The target was the Pvc16 N-terminal domain-containing protein from Olavius algarvensis associated proteobacterium Delta 3.

Target sequence: MTLDGVSSSLRNLLEMKYLEKYGGLDGFSFRVFTTEDFKPKTVNHVSLFLYRIDVDASRRHYEYSPTEDTAASVALGLHLHYILTVWSGNAIGEHLMLSRCIEILDEFAIISGSLLAENAIWRDTDAIRICMESMTNEDILRLWDSFEPAYHLSIPYLIRPVRLTAIEKHETPYVETYTNIYVPGASI

Starting minibinder sequence: GKAEVEEAFLNIIAGEGLDEARRIMSNYSKEELREYYNEFIKRYGYMLNDDLKKRLKDTFEEMLKEIS

Modelled complex:
Amino acid sequence: MTLDGVSSSLRNLLEMKYLEKYGGLDGFSFRVFTTEDFKPKTVNHVSLFLYRIDVDASRRHYEYSPTEDTAASVALGLHLHYILTVWSGNAIGEHLMLSRCIEILDEFAIISGSLLAENAIWRDTDAIRICMESMTNEDILRLWDSFEPAYHLSIPYLIRPVRLTAIEKHETPYVETYTNIYVPGASI
Amino acid sequence: GKAEVEEAFLNIIAGEGLDEARRIMSNYSKEELREYYNEFIKRYGYMLNDDLKKRLKDTFEEMLKEIS
């Protein structure tokens, strides 16, 4: 698992599902931003930006079967914090485009297998969880103080690398709600 | 390559899978590892709080000393 691999997986998910659902990209580029990409003249982009890497110390939950050494798959306790931002030039309202992207990410709570970026290192049990999170107005504005352009409406997401275990596989029987498992299964 | 060594850095940051991180790093020269470390810090260092950046630095240097 690499950070570029996580970022690419999120961008590819958004772009592919947007194209599938709406028949085109409406003139938008879907990109992973660096700090240098935040420019006042940016238009017609959907951007994902990793702005913080944290550790979830509470993630040290051990599996129930210690006699089965393979069940000691402690998930890597990383919290990866992204913002999703839409940069519109009036082709589609900024809010409409943002709502569509939120809907897509909400439909895919976990992605794994062929939905993960092919140009990255993944274990067979690797997955990422995608969760919208809250930020205070103060925290969002402080983040935007580090960028050249003024604040744009952005949605914070928490991305958590996980490993699918025997217990987690039992707790994810709703393959239909994990449509990413079926939708990308054709290309591996 | 750089992608494998980045996985080791993420394990160090998380404080988990340190034996795997050592195994990965043992396949590279100290010069290669320092280059990968410097590039990782250049790209991602400002996203890490001070405690995590220190954890990564200290553990990386310890593991480097264990290599040949």

The structures and binding effects described here, however plausible, were computed rather than measured.

## Trial 1: A14W, M47N, L52A

Set against the starting design, which served as the first template, the A14W/M47N/L52A variant was predicted to be a far weaker binder. In the template, binder Ala14 rested on target Leu78, binder Met47 lay along target Leu50 to Ile53, and binder Leu52 covered target Asp54 and Val55. The variant could not be placed reliably. Crowding at position 14 or lost nonpolar surface at the other two might have been responsible.

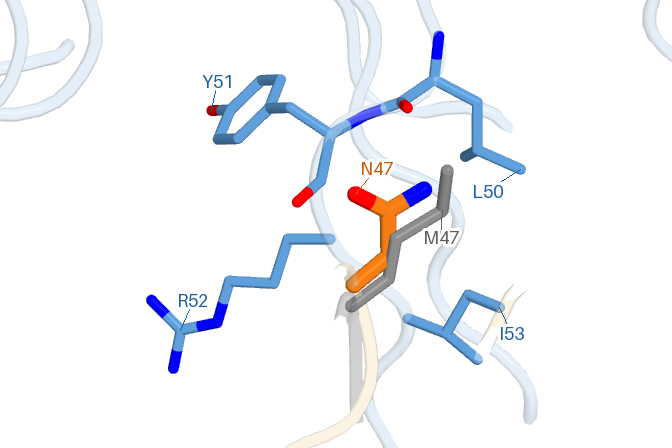
M47N overlaid on the template's pose beside target Leu50 to Ile53, with the old side chain gray, the new one orange and target residues blue. Only one of the repeated predictions is pictured each time, with dashes for its possible hydrogen bonds; the description keeps to bonds found in a majority of the models.

## Trial 2: M47F

Introduced into the template, M47F left predicted affinity about the same and was not kept. Binder Phe47 retained the backbone hydrogen bond to target Ile53 and still touched target Tyr51 and Arg52, while trading packing against Leu50 and Ile53 for Phe49. This target strand apparently accommodated either nonpolar side chain.

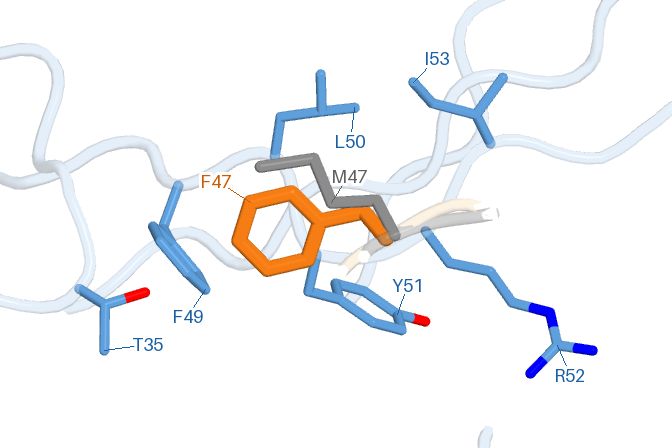
M47F with target Thr35 and Phe49 to Ile53.

## Trial 3: L10F, R43Y

L10F with R43Y greatly impaired modelled binding. Binder Leu10 had nestled among target Met1, Leu3 and Leu78, and binder Arg43 had formed a salt bridge with target Asp4. The variant adopted a different pose, its Phe10 against target Ile110 and Arg129 and its Tyr43 without a stable partner. An oversized ring, a missing charge or both may have disfavored the original site.

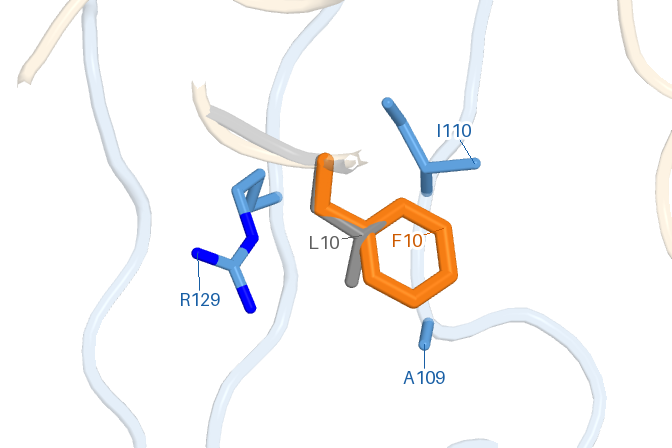
L10F near target Ala109, Ile110 and Arg129, with the old binder overlaid on the new pose.

## Trial 4: E6R, R43Y, N49D

Following E6R, R43Y and N49D, the binder was expected to hold the target far less tightly. No dependable pose emerged. Binder Glu6 had touched target Thr2 and hydrogen-bonded to the backbone of target Leu3, an acceptor role that arginine's side chain cannot fill. R43Y again removed a salt bridge, and N49D put a negative charge near target Asp54. Any of these could have contributed.

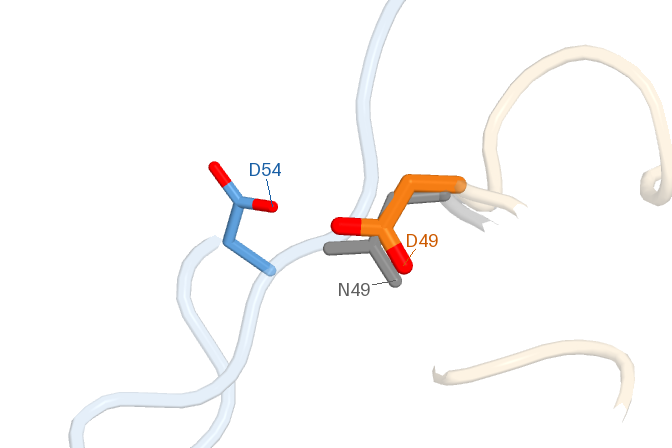
N49D overlaid on the template's pose beside target Asp54.

## Trial 5: E6D, E7F, Y44L

Compared with the template, the E6D/E7F/Y44L variant was a much weaker binder in the predictions. Binder Glu7 had bonded to the backbone of target Met1 and paired with target Arg123, while binder Tyr44 had leaned on target Leu3 and hydrogen-bonded to target Asp4. The new placement was uncertain, but removing those polar groups while shortening binder Glu6 plausibly loosened the hold around the target's N-terminus.

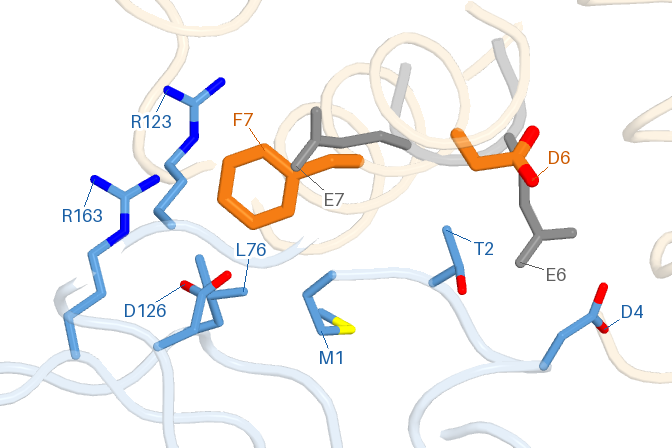
E7F and E6D with target residues including Met1, Thr2, Asp4 and Arg123.

## Trial 6: N11F, M47Q

Introduced together, N11F and M47Q severely compromised computed affinity. Binder Asn11 had only grazed target Leu76, whereas binder Met47 had lain closely against the target strand. A polar glutamine may have suited that surface poorly, although phenylalanine could also have interfered, and there was no trustworthy pose to inspect.

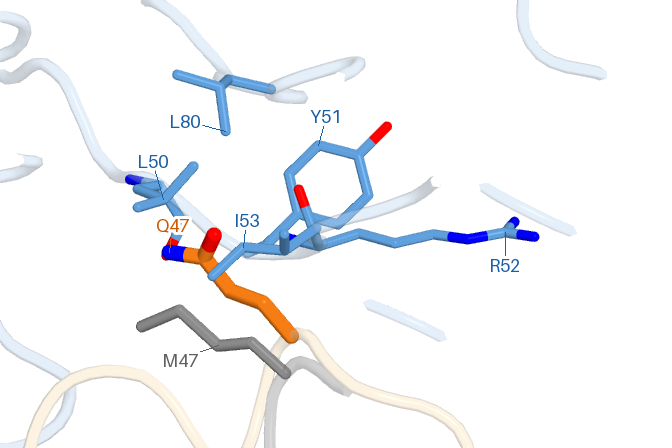
M47Q overlaid on the template's pose with target Leu50 to Ile53 and Leu80.

## Trial 7: L52D

L52D was predicted to impair binding. Where binder Leu52 had covered target Asp54 and Val55, aspartate merely brushed Val55. Farther away, binder Ala14 lost target Leu78 and binder Phe40 lost target Leu3. A carboxylate was probably a poor match for another acid and a nonpolar valine, and its effect seemed to spread across the interface.

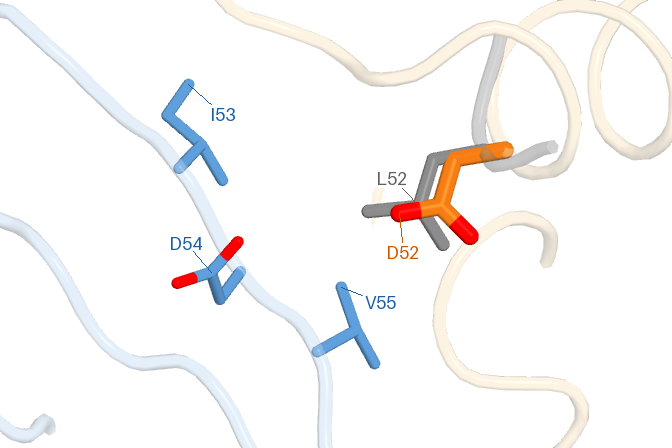
L52D with target Ile53, Asp54 and Val55.

## Trial 8: Y44F, M47I, R55L

After Y44F, M47I and R55L, the binder was modelled as binding far less tightly. Its position on the target was unresolved. Y44F removed the hydroxyl that bonded to target Asp4, M47I put a branched side chain beside the backbone link to target Ile53, and R55L altered a glancing contact with target Val55. Their individual costs could not be separated.

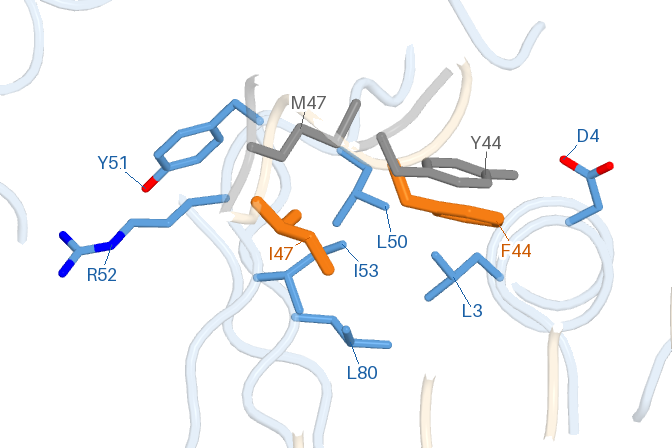
M47I and Y44F overlaid on the template's pose with target Leu3, Asp4, Leu50 to Ile53 and Leu80.

## Trial 9: R55E

The R55E variant was predicted to be roughly equivalent to the template and was not adopted. Binder Arg55 had scarcely reached target Val55, and glutamate made no lasting contact. Tolerance of a charge reversal suggested a peripheral position.

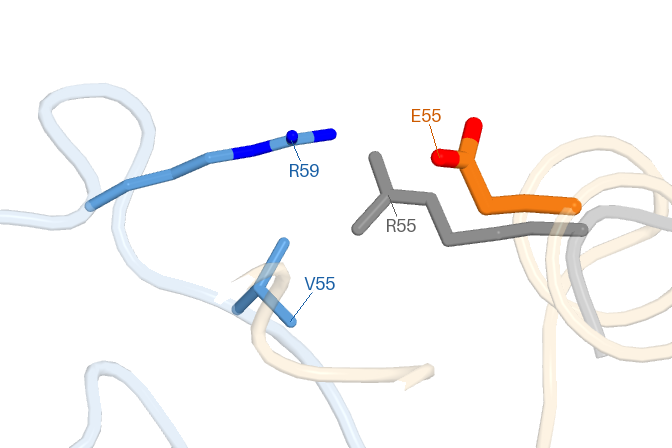
R55E with target Val55 and Arg59.

## Trial 10: E6Y, L52M, R55K

Placed in the template, E6Y, L52M and R55K gave a much lower predicted affinity. No convincing complex was obtained. Although the last two replacements were chemically mild, methionine could have disturbed packing against target Asp54 and Val55. Losing the hydrogen bond from binder Glu6 to target Leu3 was another plausible cause.

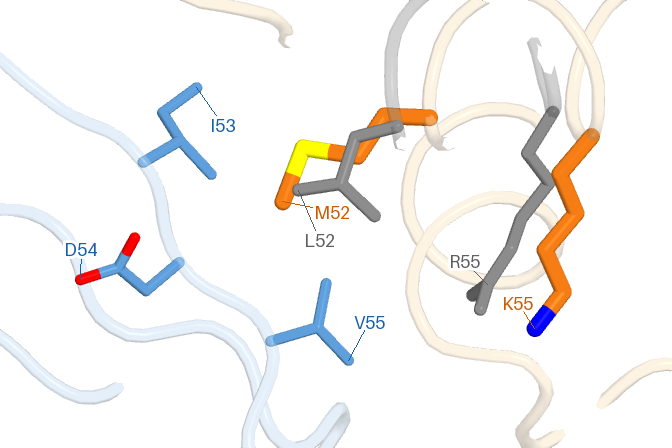
L52M and R55K with target Ile53, Asp54 and Val55.

## Trial 11: L48I

L48I improved modelled binding, and this variant became the template. Binder residue 48, in the loop between the third and fourth helices, rested against target Ile53 both before and after. Isoleucine's branching may have fitted better, but the contacts alone did not explain the gain.

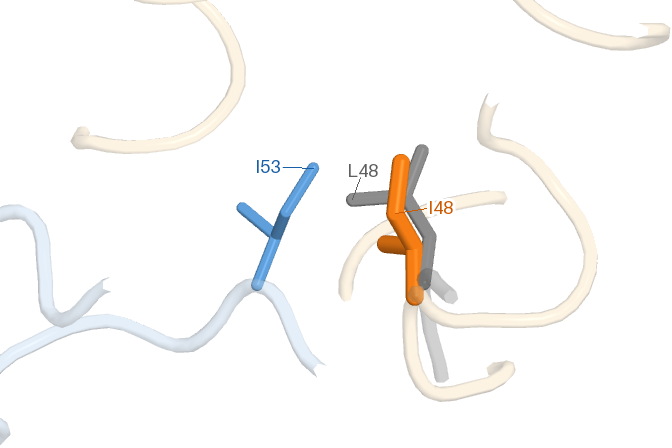
L48I with target Ile53.

## Trial 12: E7L, M25F, M47A

Following E7L, M25F and M47A, the binder was expected to bind more tightly, and all three joined L48I in the template. Binder Leu7 gave up the salt bridge to target Arg123 and only skimmed target Met1, while binder position 25 had no persistent target contact in either form. Binder Ala47 no longer reached target Leu50 or Tyr51, but kept its contacts with Arg52 and Ile53, including the backbone hydrogen bond.

Neighboring binder Tyr46 gained packing against target Phe49 and a hydrogen bond to the backbone of target Leu50, perhaps because alanine left it room. Meanwhile, binder Ala14, Tyr44 and Leu52 lost contact with target Leu76, Ile53 and Asp54, respectively. No single replacement could be credited with the net gain.

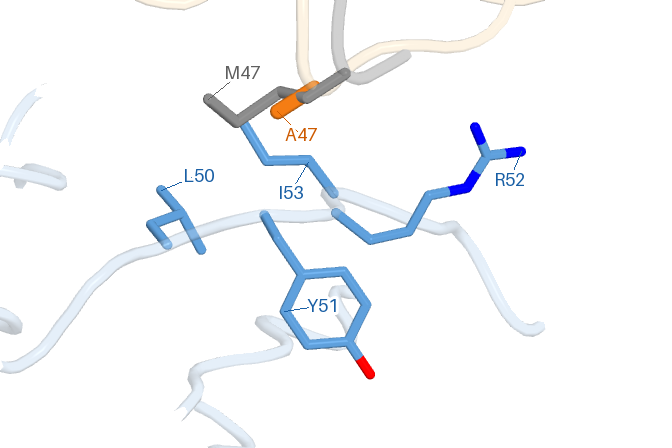
M47A with target Leu50 to Ile53.

## Trial 13: A3E

Set against the new template, the A3E variant was a comparable binder by prediction and was not retained. Binder residue 3, early in the first helix, switched from target Ile121 to Thr2, and binder Asn11 settled against target Leu76. These exchanges appeared to balance out.

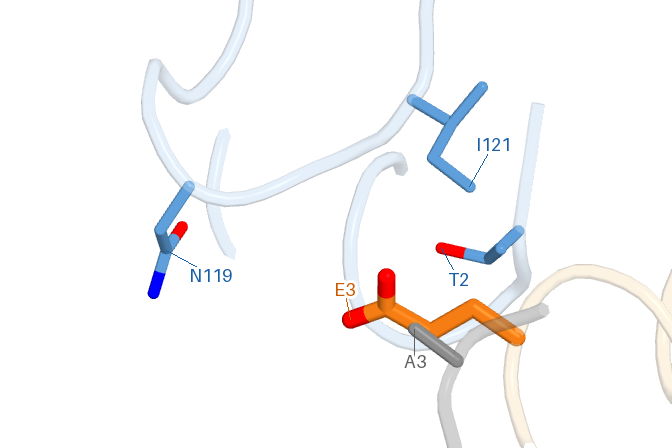
A3E with target Thr2, Asn119 and Ile121.

## Trial 14: E6K

Introduced alone, E6K sharply reduced computed affinity. Binder Glu6 had sat near the like charge of target Asp4, and lysine turned that mismatch into a salt bridge, while binder Ala14 regained target Leu76. However, lysine lost the packing against target Thr2 and the hydrogen bond to the backbone of target Leu3. Those interactions apparently mattered more than pairing the charges.

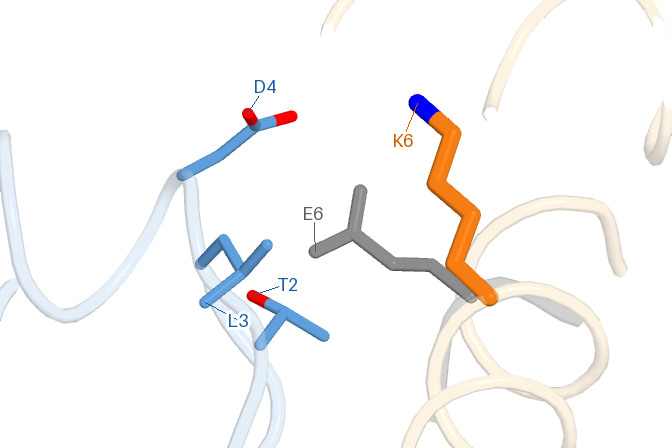
E6K with target Thr2, Leu3 and Asp4.

## Trial 15: A3V, I13E

A3V with I13E was predicted to impair binding severely. Binder Val3 met target Thr2 instead of Ile121. Binder Ile13 had lightly touched target Val55 and Leu78, and glutamate now pressed against Val55. Binder Tyr44 gained target Ile53, but binder Glu6, Leu10 and Ala14 lost packing against target Thr2, Met1 and Leu78, respectively. A charge beside nonpolar residues may have unsettled the first helix, though valine's part was not isolated.

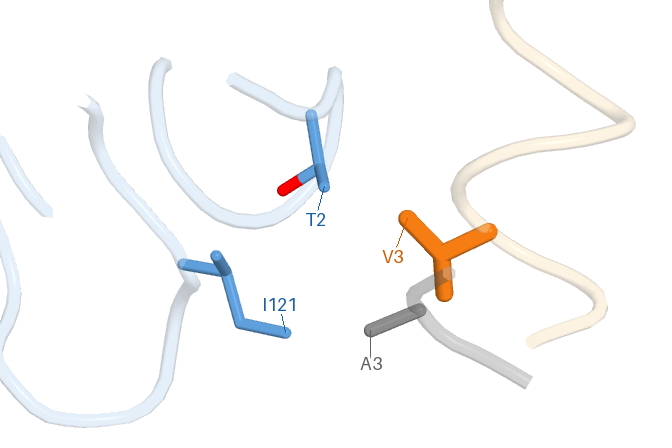
A3V with target Thr2 and Ile121.

## Trial 16: N11M, N49G

After N11M and N49G, the binder was expected to hold the target more tightly, and both were kept. Binder Met11 lay against target Leu76, which asparagine had hardly reached. In the binder's loop, Gly49 stayed marginally in touch with target Arg52 but no longer with Asp54. Binder Ala14 and Leu52 also recovered target Leu76 and Asp54, respectively. Added nonpolar contact, a more flexible loop or both may have helped.

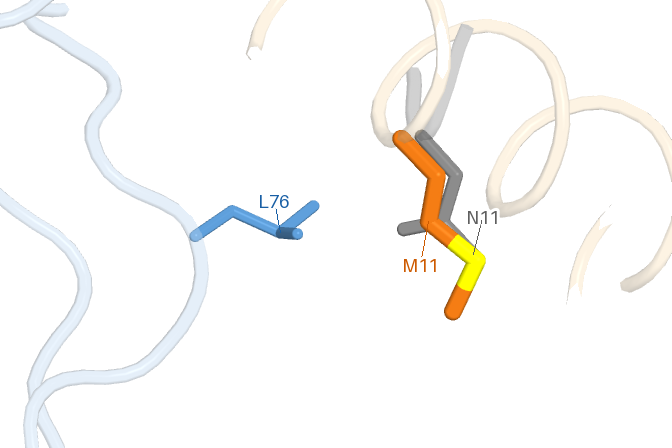
N11M with target Leu76.

## The resulting design

The best design carried E7L, N11M, M25F, M47A, L48I and N49G, and was predicted to bind far better than the starting design, with a confidently modelled interface.

Final sequence: GKAEVELAFLMIIAGEGLDEARRIFSNYSKEELREYYNEFIKRYGYAIGDDLKKRLKDTFEEMLKEIS

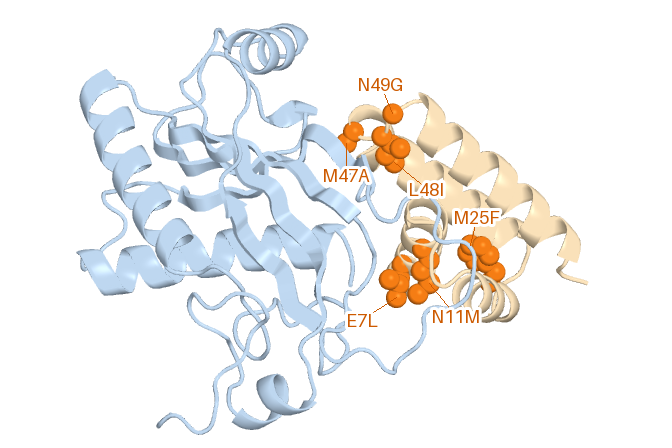
The final complex, with the target pale blue, the binder pale orange and side chains that differ from the start as orange spheres.

Near the target's N-terminus, the predictions favored glutamate at binder position 6, bonded to the backbone of target Leu3. Binder Leu10, Phe40 and Tyr44 surrounded that leucine, and binder Arg43 and Tyr44 engaged target Asp4, although none of these was replaced alone. Nonpolar binder Met11 and Ala14 covered the patch at target Leu76 and Leu78, beside a salt bridge from binder Glu16 to target Arg59.

Along the target strand, the favored binder had Tyr46 against target Phe49 and Leu50, a backbone hydrogen bond from position 47 to target Ile53, isoleucine at 48, glycine at 49 and leucine at 52. Alanine, methionine and phenylalanine at 47 all preserved that bond, and binder positions 3 and 55 tolerated glutamate. The predictions argued against lysine at 6 and aspartate at 52 and, less certainly because other replacements came with them, against a bulky ring at 10, a charge at 13 and polar or beta-branched side chains at 47.